Redesigning a minibinder against a Hahella HNH domain-containing protein

The starting design is a 94-residue helical minibinder, modelled against an HNH domain-containing protein from Hahella, possibly just one domain of it. All structures and binding effects here are inferred by computation, not observed in experiments.

Target sequence: MLDSERNYPRDIDGCQLCRRDVPSLTRHHLIPKTLHGKKNIRRQYDRDYLNKAIVWVCRPCHSFIHGLKSESELATYYNSLESLRALPEVQEFAQWLGSKPAGFSPKKKLRKKGG

Starting design: QLELSEEEAEELLEAFRSAARKSRNIDSVYSAARELAERARELAESNGEYAEYLSDAWDSYAAFFEFMLERGRKELTESEIDNIYESLRNEIQQ

Helix 3 of the binder supplies most of the interface. Its Ala63, Phe64 and Phe67 lie against an aromatic patch formed by target Phe64, Phe93 and Trp96 (note that both chains have a Phe64). Alongside, binder Glu70 hydrogen-bonds to target Trp96 and pairs with target Lys100, while binder Arg71 pairs with target Glu92. Helix 4 adds hydrogen bonds from Asn83 to the backbone of target Gly67 and from Asn90 to target Glu71, and helix 2 rests Tyr30 on target Leu110. Each variant is made from the best design so far, called the parent, and all replacements are in the binder.

1. With Ala63→Leu + Phe64→Leu + Glu66→Ser + Glu80→Asp, the binder is predicted to bind far less avidly. Leu63 reaches target Pro60, Phe104 and Pro106 but leaves Phe93. Leu64 loses target Gly67, Ser66 gives up target Trp96 and Pro106, and binder Ser60 loses its hydrogen bond. The shorter side chains at 64 and 66 may cost more than the longer one at 63 recovers.

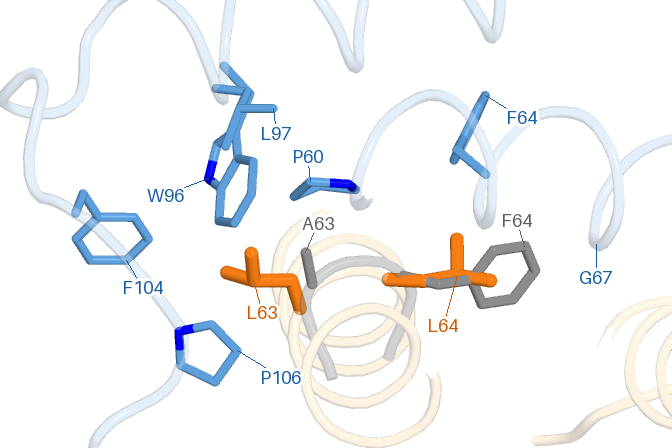
Ala63→Leu and Phe64→Leu near target Pro60, Phe64 and Trp96, with old side chains gray, new ones orange and target residues blue. Only one of the repeated predictions is pictured each time, with dashes for its possible hydrogen bonds; a bond that most other predictions lack is treated as absent in the text.

2. Predicted consequence of Arg34→Lys + Glu66→Ile + Phe67→Asp + Glu70→Ser: greatly weakened binding. No reliable bound arrangement emerges, so only the old contacts offer clues. Binder Phe67 sits among three target aromatic rings, where a carboxylate would probably be costly to bury, and serine at 70 is likely too short to reach target Trp96 and Lys100.

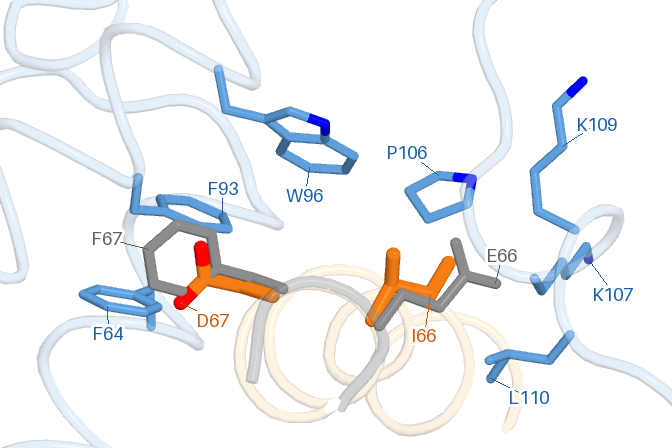
Phe67→Asp and Glu66→Ile beside target Phe64, Phe93, Trp96 and Pro106.

3. For the Ala57→Asp + Phe67→Val + Asn83→Trp + Ser87→Thr variant, computed binding is far weaker than the parent's. The binder cannot be placed with confidence. Valine keeps position 67 hydrophobic but lacks the ring's reach, and tryptophan puts bulk where Asn83 bonds to the target backbone. Either could be responsible.

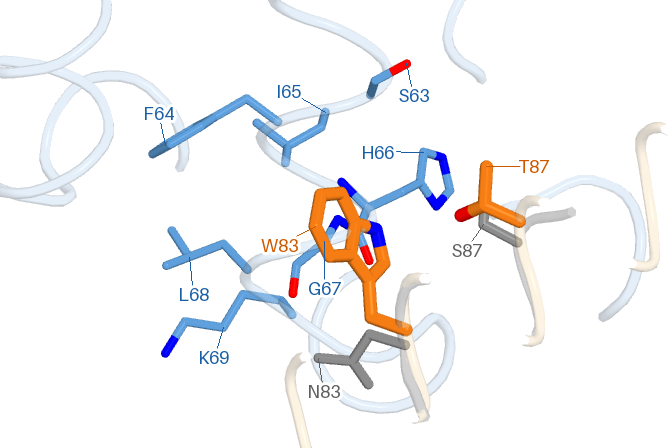
Asn83→Trp and Ser87→Thr, overlaid on the parent's pose, near target His66 and Gly67.

4. With Ala62→Val + Glu66→Arg + Phe67→Arg + Glu70→Ala, the binder is expected to hold the target much less tightly. Its position on the target becomes uncertain. Helix 3 loses two acids and gains two arginines, plausibly a poor match for an aromatic patch bordered by lysines.

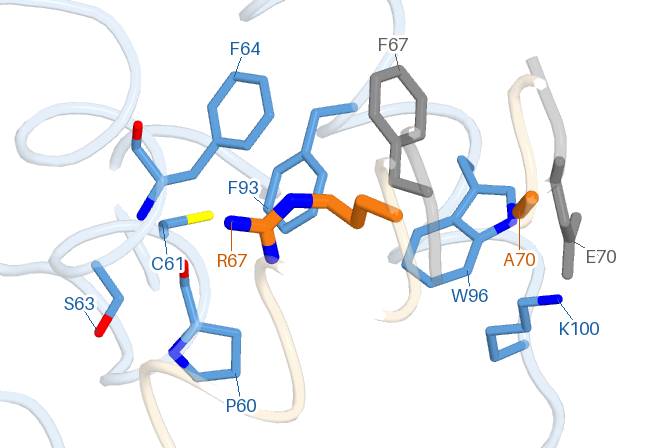
Phe67→Arg and Glu70→Ala, overlaid on the parent's pose, with target Phe93, Trp96 and Lys100.

5. Modelled consequence of Arg41→Trp + Phe67→Thr + Ile84→Ser: much weaker binding. There is no trustworthy complex to inspect. In the parent, Arg41 has no lasting target contact and Ile84 only grazes the surface, so suspicion falls on the small, polar threonine at 67, although the other two could disturb the binder's own fold.

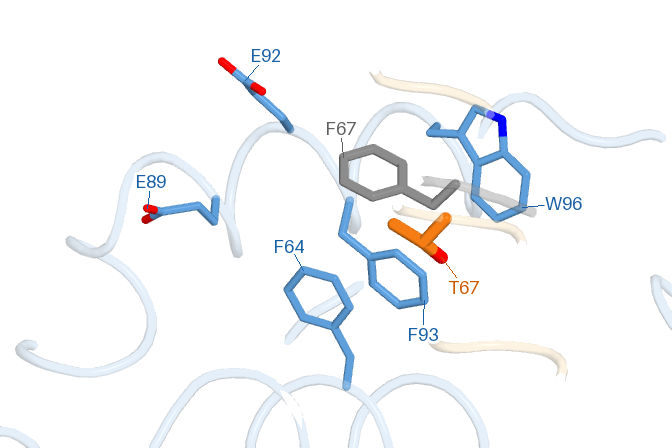
Phe67→Thr, overlaid on the parent's pose, facing target Phe64, Phe93 and Trp96.

6. The Arg34→Leu + Tyr61→Glu + Arg71→Phe variant falls far below the parent in predicted binding. It finds no convincing docking position even with Phe67 intact. Phenylalanine cannot reproduce Arg71's salt bridge to target Glu92, and glutamate removes the ring lying on target Ser63, which suggests that contacts around the aromatic patch matter too.

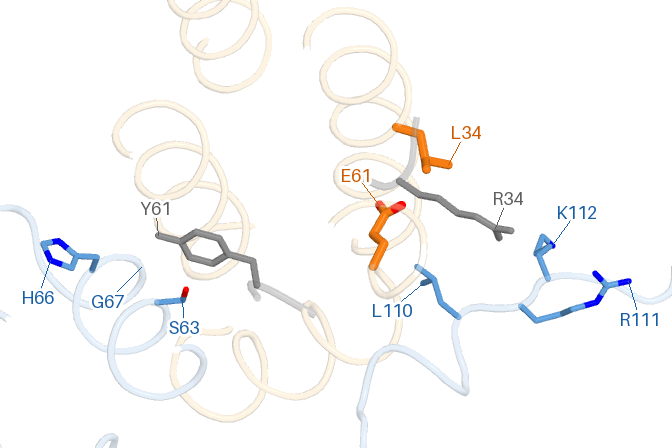
Arg34→Leu and Tyr61→Glu, overlaid on the parent's pose, with target Ser63 and Leu110.

7. With Ala57→Glu + Tyr61→Ser + Phe67→Val + Asn83→Asp, the modelled binder grips far less well. Its placement is again unresolved. Two interface rings disappear together, and aspartate lacks the amide hydrogen that lets asparagine donate to a backbone carbonyl, so several losses probably add up.

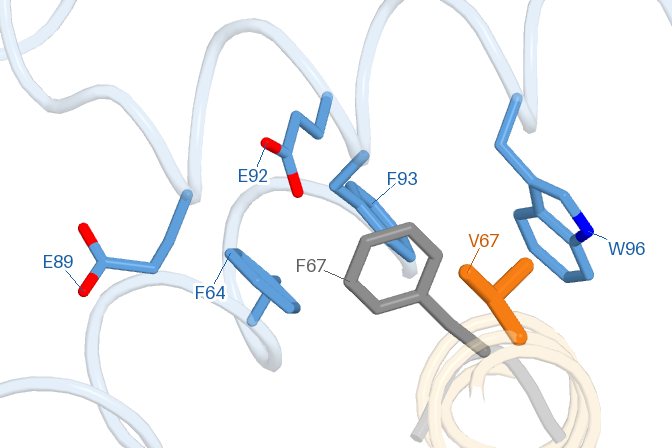
Phe67→Val, overlaid on the parent's pose, among target Phe64, Glu92, Phe93 and Trp96.

8. Expected consequence of Glu70→Tyr + Asn83→Trp + Gln94→Trp: sharply weakened binding. Tyr70 still leans on target Trp96, but without the hydrogen bond or the salt bridge to target Lys100. Trp83 likewise touches target Gly67 without bonding to it, and Trp94 finds no stable partner. The binder shifts, and its residues 61, 63 and 64 each lose a contact. Bulk seems a poor substitute for these polar links.

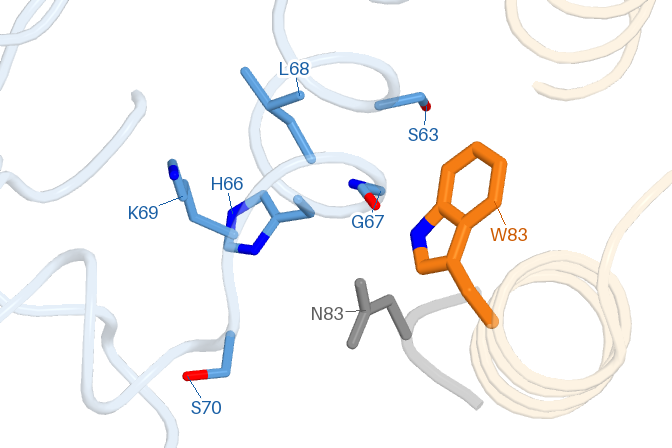
Asn83→Trp beside target Ser63, Gly67 and Ser70.

9. For Ala63→Gly + Phe64→Gln + Met68→Phe + Ser87→His, predicted binding is weaker than the parent's. Gly63 loses target Phe93 and hardly reaches Trp96, while Gln64 loses target Gly67. Phe68 now meets target Phe64 and His87 stays on target His66, but binder Glu86 ends up near the like-charged target Glu71. Thinner central packing is a likely cause, perhaps compounded by glycine loosening the helix.

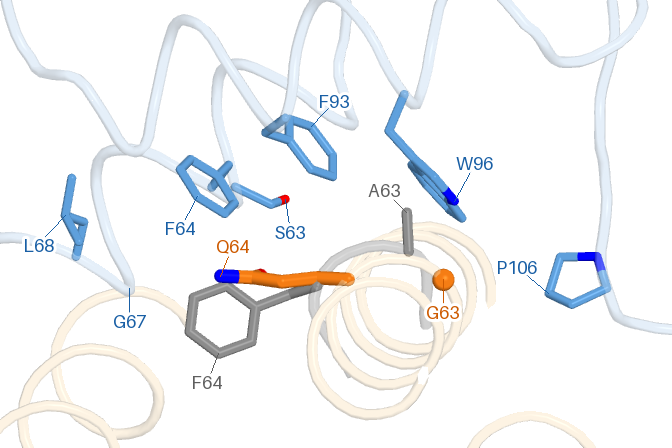
Phe64→Gln and Ala63→Gly near target Phe64, Gly67, Phe93 and Trp96.

10. With Ala57→Phe + Met68→Phe + Glu80→Ser, the binder is computed to bind less avidly. Positions 57 and 80 remain at the fringe, and Phe68 turns a glancing contact with target Phe64 into real packing. The contacts do not explain the decline.

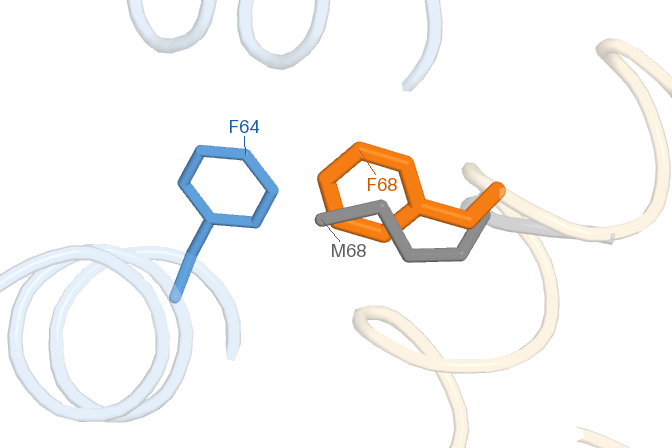
Met68→Phe next to target Phe64.

11. Predicted consequence of Ala63→Val + Phe67→Met + Glu91→Ser + Gln94→Lys: a large loss of binding. Val63 adds target Pro60, Phe104 and Pro106, and binder Asp56 gains a salt bridge to target Arg59, though binder Ser60 loses its hydrogen bond. Met67 keeps target Phe93 and Trp96 but drops Phe64 and Glu92, hinting that even a sizeable flexible hydrophobe cannot stand in for the ring.

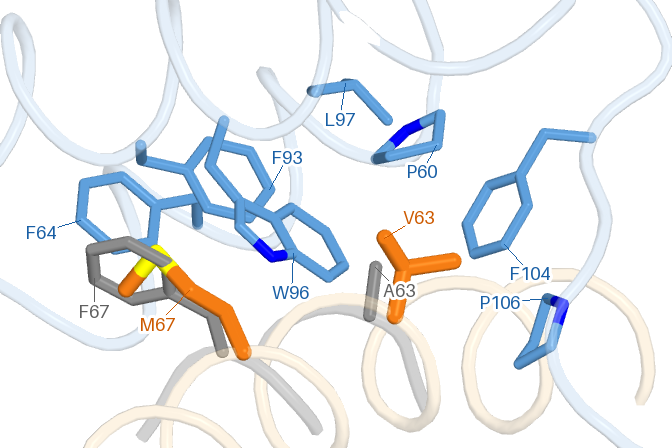
Ala63→Val and Phe67→Met among target Pro60, Phe93, Trp96 and Phe104.

12. The Ser5→Thr + Tyr61→Phe + Ala62→Met + Met68→Arg variant has weaker modelled binding than the parent. Phe61 and Met62 keep their predecessors' partners, and Thr5 makes no lasting contact. Arg68 forms a salt bridge with target Glu89 while binder Arg71 loses its own with target Glu92, possibly an unfavorable trade.

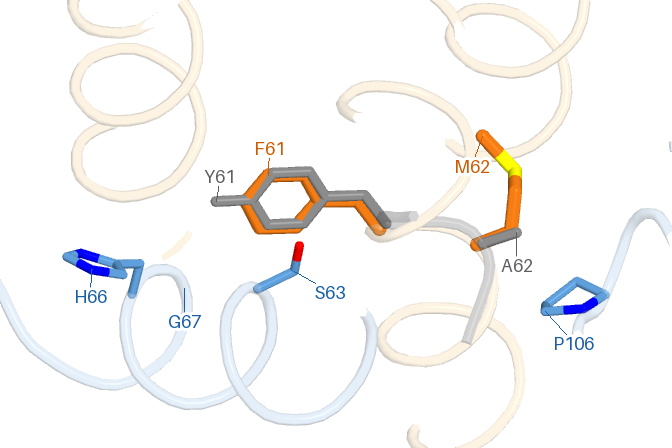
Tyr61→Phe and Ala62→Met with target Ser63 and Pro106.

13. With Tyr30→Phe + Arg34→His + Glu66→Asp, the binder is predicted to bind about as before. Phe30 and His34 both lie on target Leu110, and Asp66 exchanges packing on target Pro106 for a salt bridge to target Lys109. Meanwhile binder Ala63 loses target Trp96, and binder Glu86 approaches target Glu71. Gains and losses may cancel, and the starting design remains the parent.

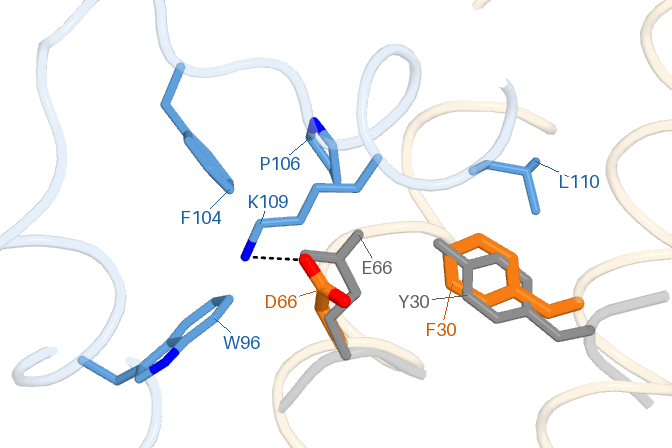
Glu66→Asp and Tyr30→Phe near target Trp96, Lys109 and Leu110.

14. Computed consequence of Asp59→Glu + Ala62→Met + Ala63→Ile + Phe64→Met: strengthened binding. Ile63 keeps target Phe93 and Trp96 and adds Pro60, Phe104 and Pro106, apparently filling a hydrophobic pocket that alanine leaves partly empty. Met64 retains both target Phe64 and Gly67, which leucine and glutamine do not. Glu59 moves from target Lys107 to join Met62 on target Pro106. Binder Glu66 leaves target Trp96 to bond with the Lys107 backbone, and binder Ser60's hydrogen bond goes, so that bond seems dispensable. Valine at 63 reaches the same pocket in variant 11, where Phe67 is replaced, so filling it may pay only when neighboring contacts survive. No single replacement can take the credit, and all four pass into the new parent.

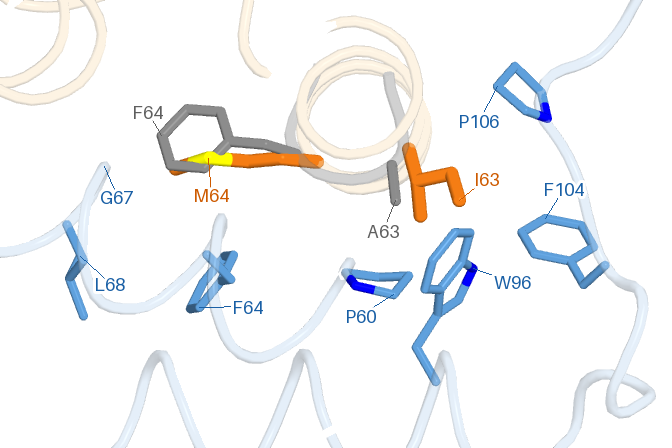
Ala63→Ile and Phe64→Met among target Pro60, Phe64, Gly67, Trp96 and Phe104.

15. For Asp27→Glu + Ser60→Asn + Ser87→Ala, predicted binding is stronger than the new parent's. The longer Glu27 reaches target Leu110, which binder Tyr30 also engages again. Asn60 adds target Pro60 to the existing Arg59 contact, and Ala87 stays against target His66 without a hydroxyl. Snugger packing at the edges and alanine's preference for helices could both contribute. This variant becomes the parent.

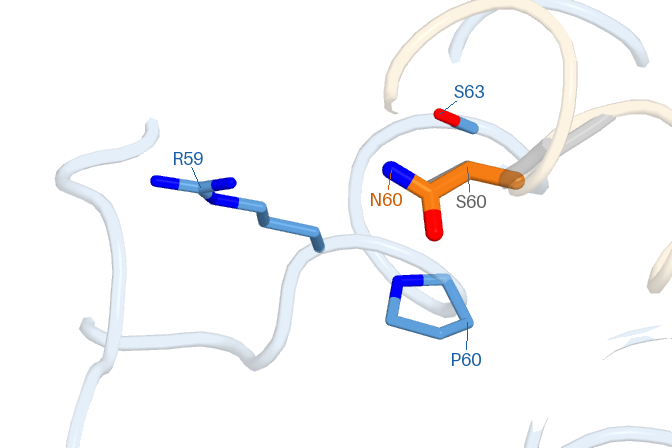
Ser60→Asn beside target Arg59, Pro60 and Ser63.

16. With Glu27→Tyr + Asp56→Asn + Met62→Arg + Glu80→Leu, the binder is expected to bind far less avidly. Arg62 gains hydrogen bonds to the backbone of target Pro106 and Lys107, and Leu80 settles on target Gly67. However, Tyr27 moves from target Leu110 to Arg111 and Lys112, binder Arg34 loses its hold on target Lys108, and binder Glu59 leaves target Pro106. Removing three acids and adding an arginine may also suit this very basic target loop poorly.

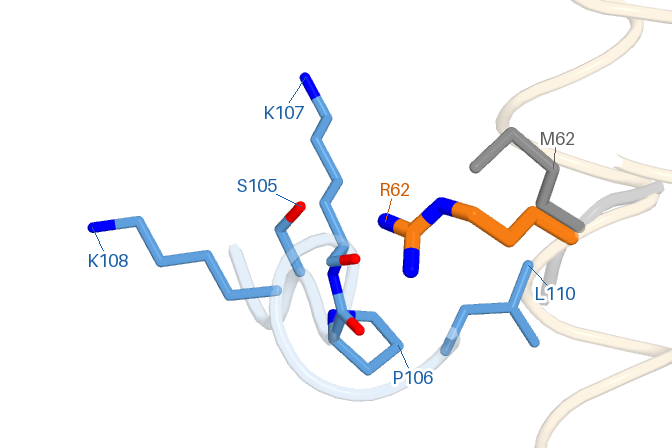
Met62→Arg alongside target Pro106, Lys107 and Leu110.

17. Modelled consequence of Lys22→Arg + Ser55→Thr + Ser79→Glu: weakened binding. None of these positions contacts the target consistently in the parent. Glu79 now brings a negative charge close to target Glu73, and that repulsion may outweigh a new hydrogen bond from binder Arg34 to the backbone of target Lys107.

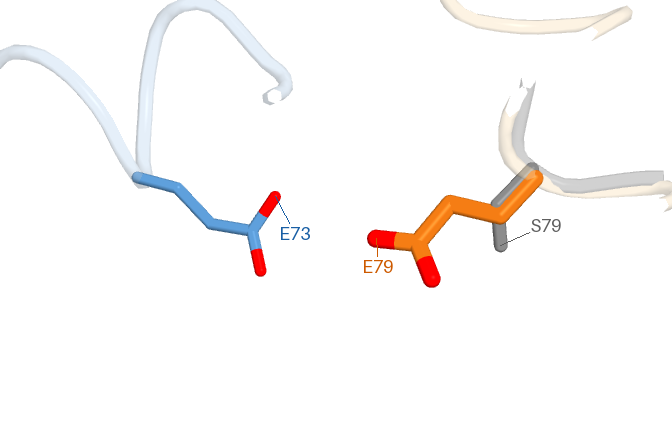
Ser79→Glu near target Glu73.

18. The Glu70→Lys + Ile84→Leu + Ala87→Gln variant comes out far below the parent in computed binding. Lys70 lies on target Trp96 but cannot accept a hydrogen bond from its ring NH as glutamate can. Leu84 loses a marginal contact, Gln87 stays on target His66, and binder Tyr61 loses a hydrogen bond to the backbone of target Ser63. The charge reversal and the missing bonds are plausible causes.

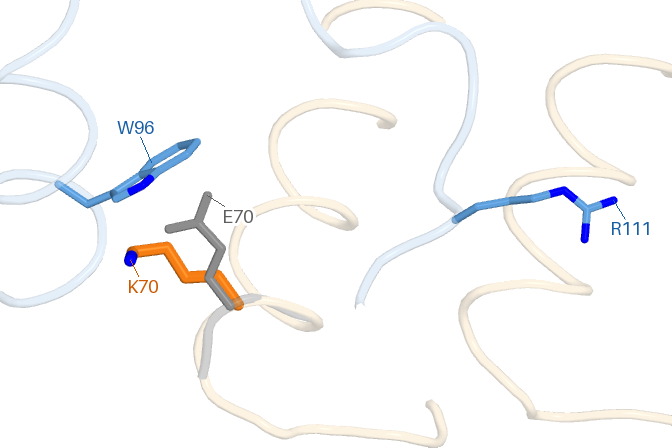
Glu70→Lys with target Trp96 and Arg111.

19. With Arg34→Ser + Phe65→Leu + Glu80→Ile, the binder is predicted to bind less tightly. Ser34 keeps the hydrogen bond to the backbone of target Lys108 and removes a positive charge near target Lys109, but it loses arginine's packing, and binder Arg41 now sits close to target Lys108. Ile80 remains peripheral. Position 65 has no regular target partner, so any effect there probably acts through the binder's fold.

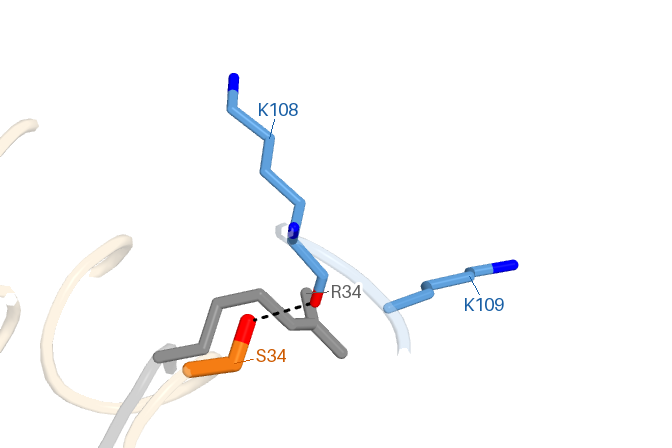
Arg34→Ser beside target Lys108 and Lys109.

The best design overall is variant 15, which carries Asp27→Glu + Asp59→Glu + Ser60→Asn + Ala62→Met + Ala63→Ile + Phe64→Met + Ser87→Ala. Its interface is modelled with confidence, and it is predicted to bind better than the start.

Final sequence: QLELSEEEAEELLEAFRSAARKSRNIESVYSAARELAERARELAESNGEYAEYLSDAWENYMIMFEFMLERGRKELTESEIDNIYEALRNEIQQ

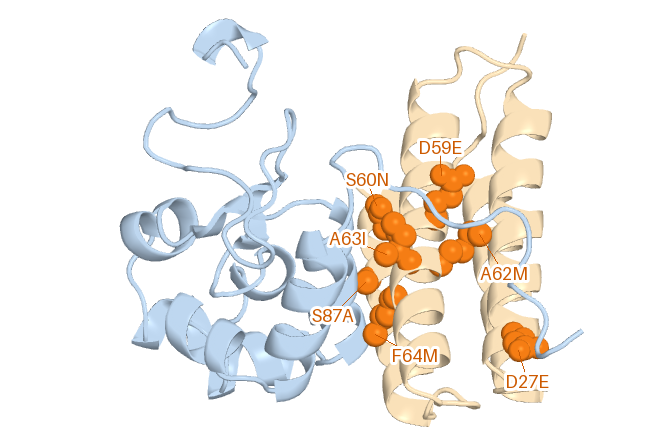
The whole final complex, with the target pale blue, the binder pale orange and side chains that differ from the start as orange spheres.

Because the replacements come in groups, preferences at single positions are inferences. The predictions favor a hydrophobic center on binder helix 3: Phe67 against target Phe64, Phe93 and Trp96, isoleucine at 63 extending toward target Pro60, Phe104 and Pro106, and a side chain at 64, such as methionine, that spans target Phe64 and Gly67. Around it they favor specific polar partners, namely binder Glu70 for target Trp96, Arg71 for target Glu92 and Asn83 for the backbone of target Gly67. Binder Tyr61 suits target Ser63, Asn60 suits target Arg59 and Pro60, and a small residue at 87 suits target His66. The target loop from Pro106 to Leu110 is held by packing from binder Glu27, Glu59 and Met62, and by hydrogen bonds to its backbone from binder Tyr30, Arg34 and Glu66.

The predictions disfavor every variant that replaces binder Phe67, Glu70 or Asn83. They also argue against extra positive charge facing the basic loop, an acid beside target Glu73, and bulky additions that gain contacts at the expense of existing hydrogen bonds.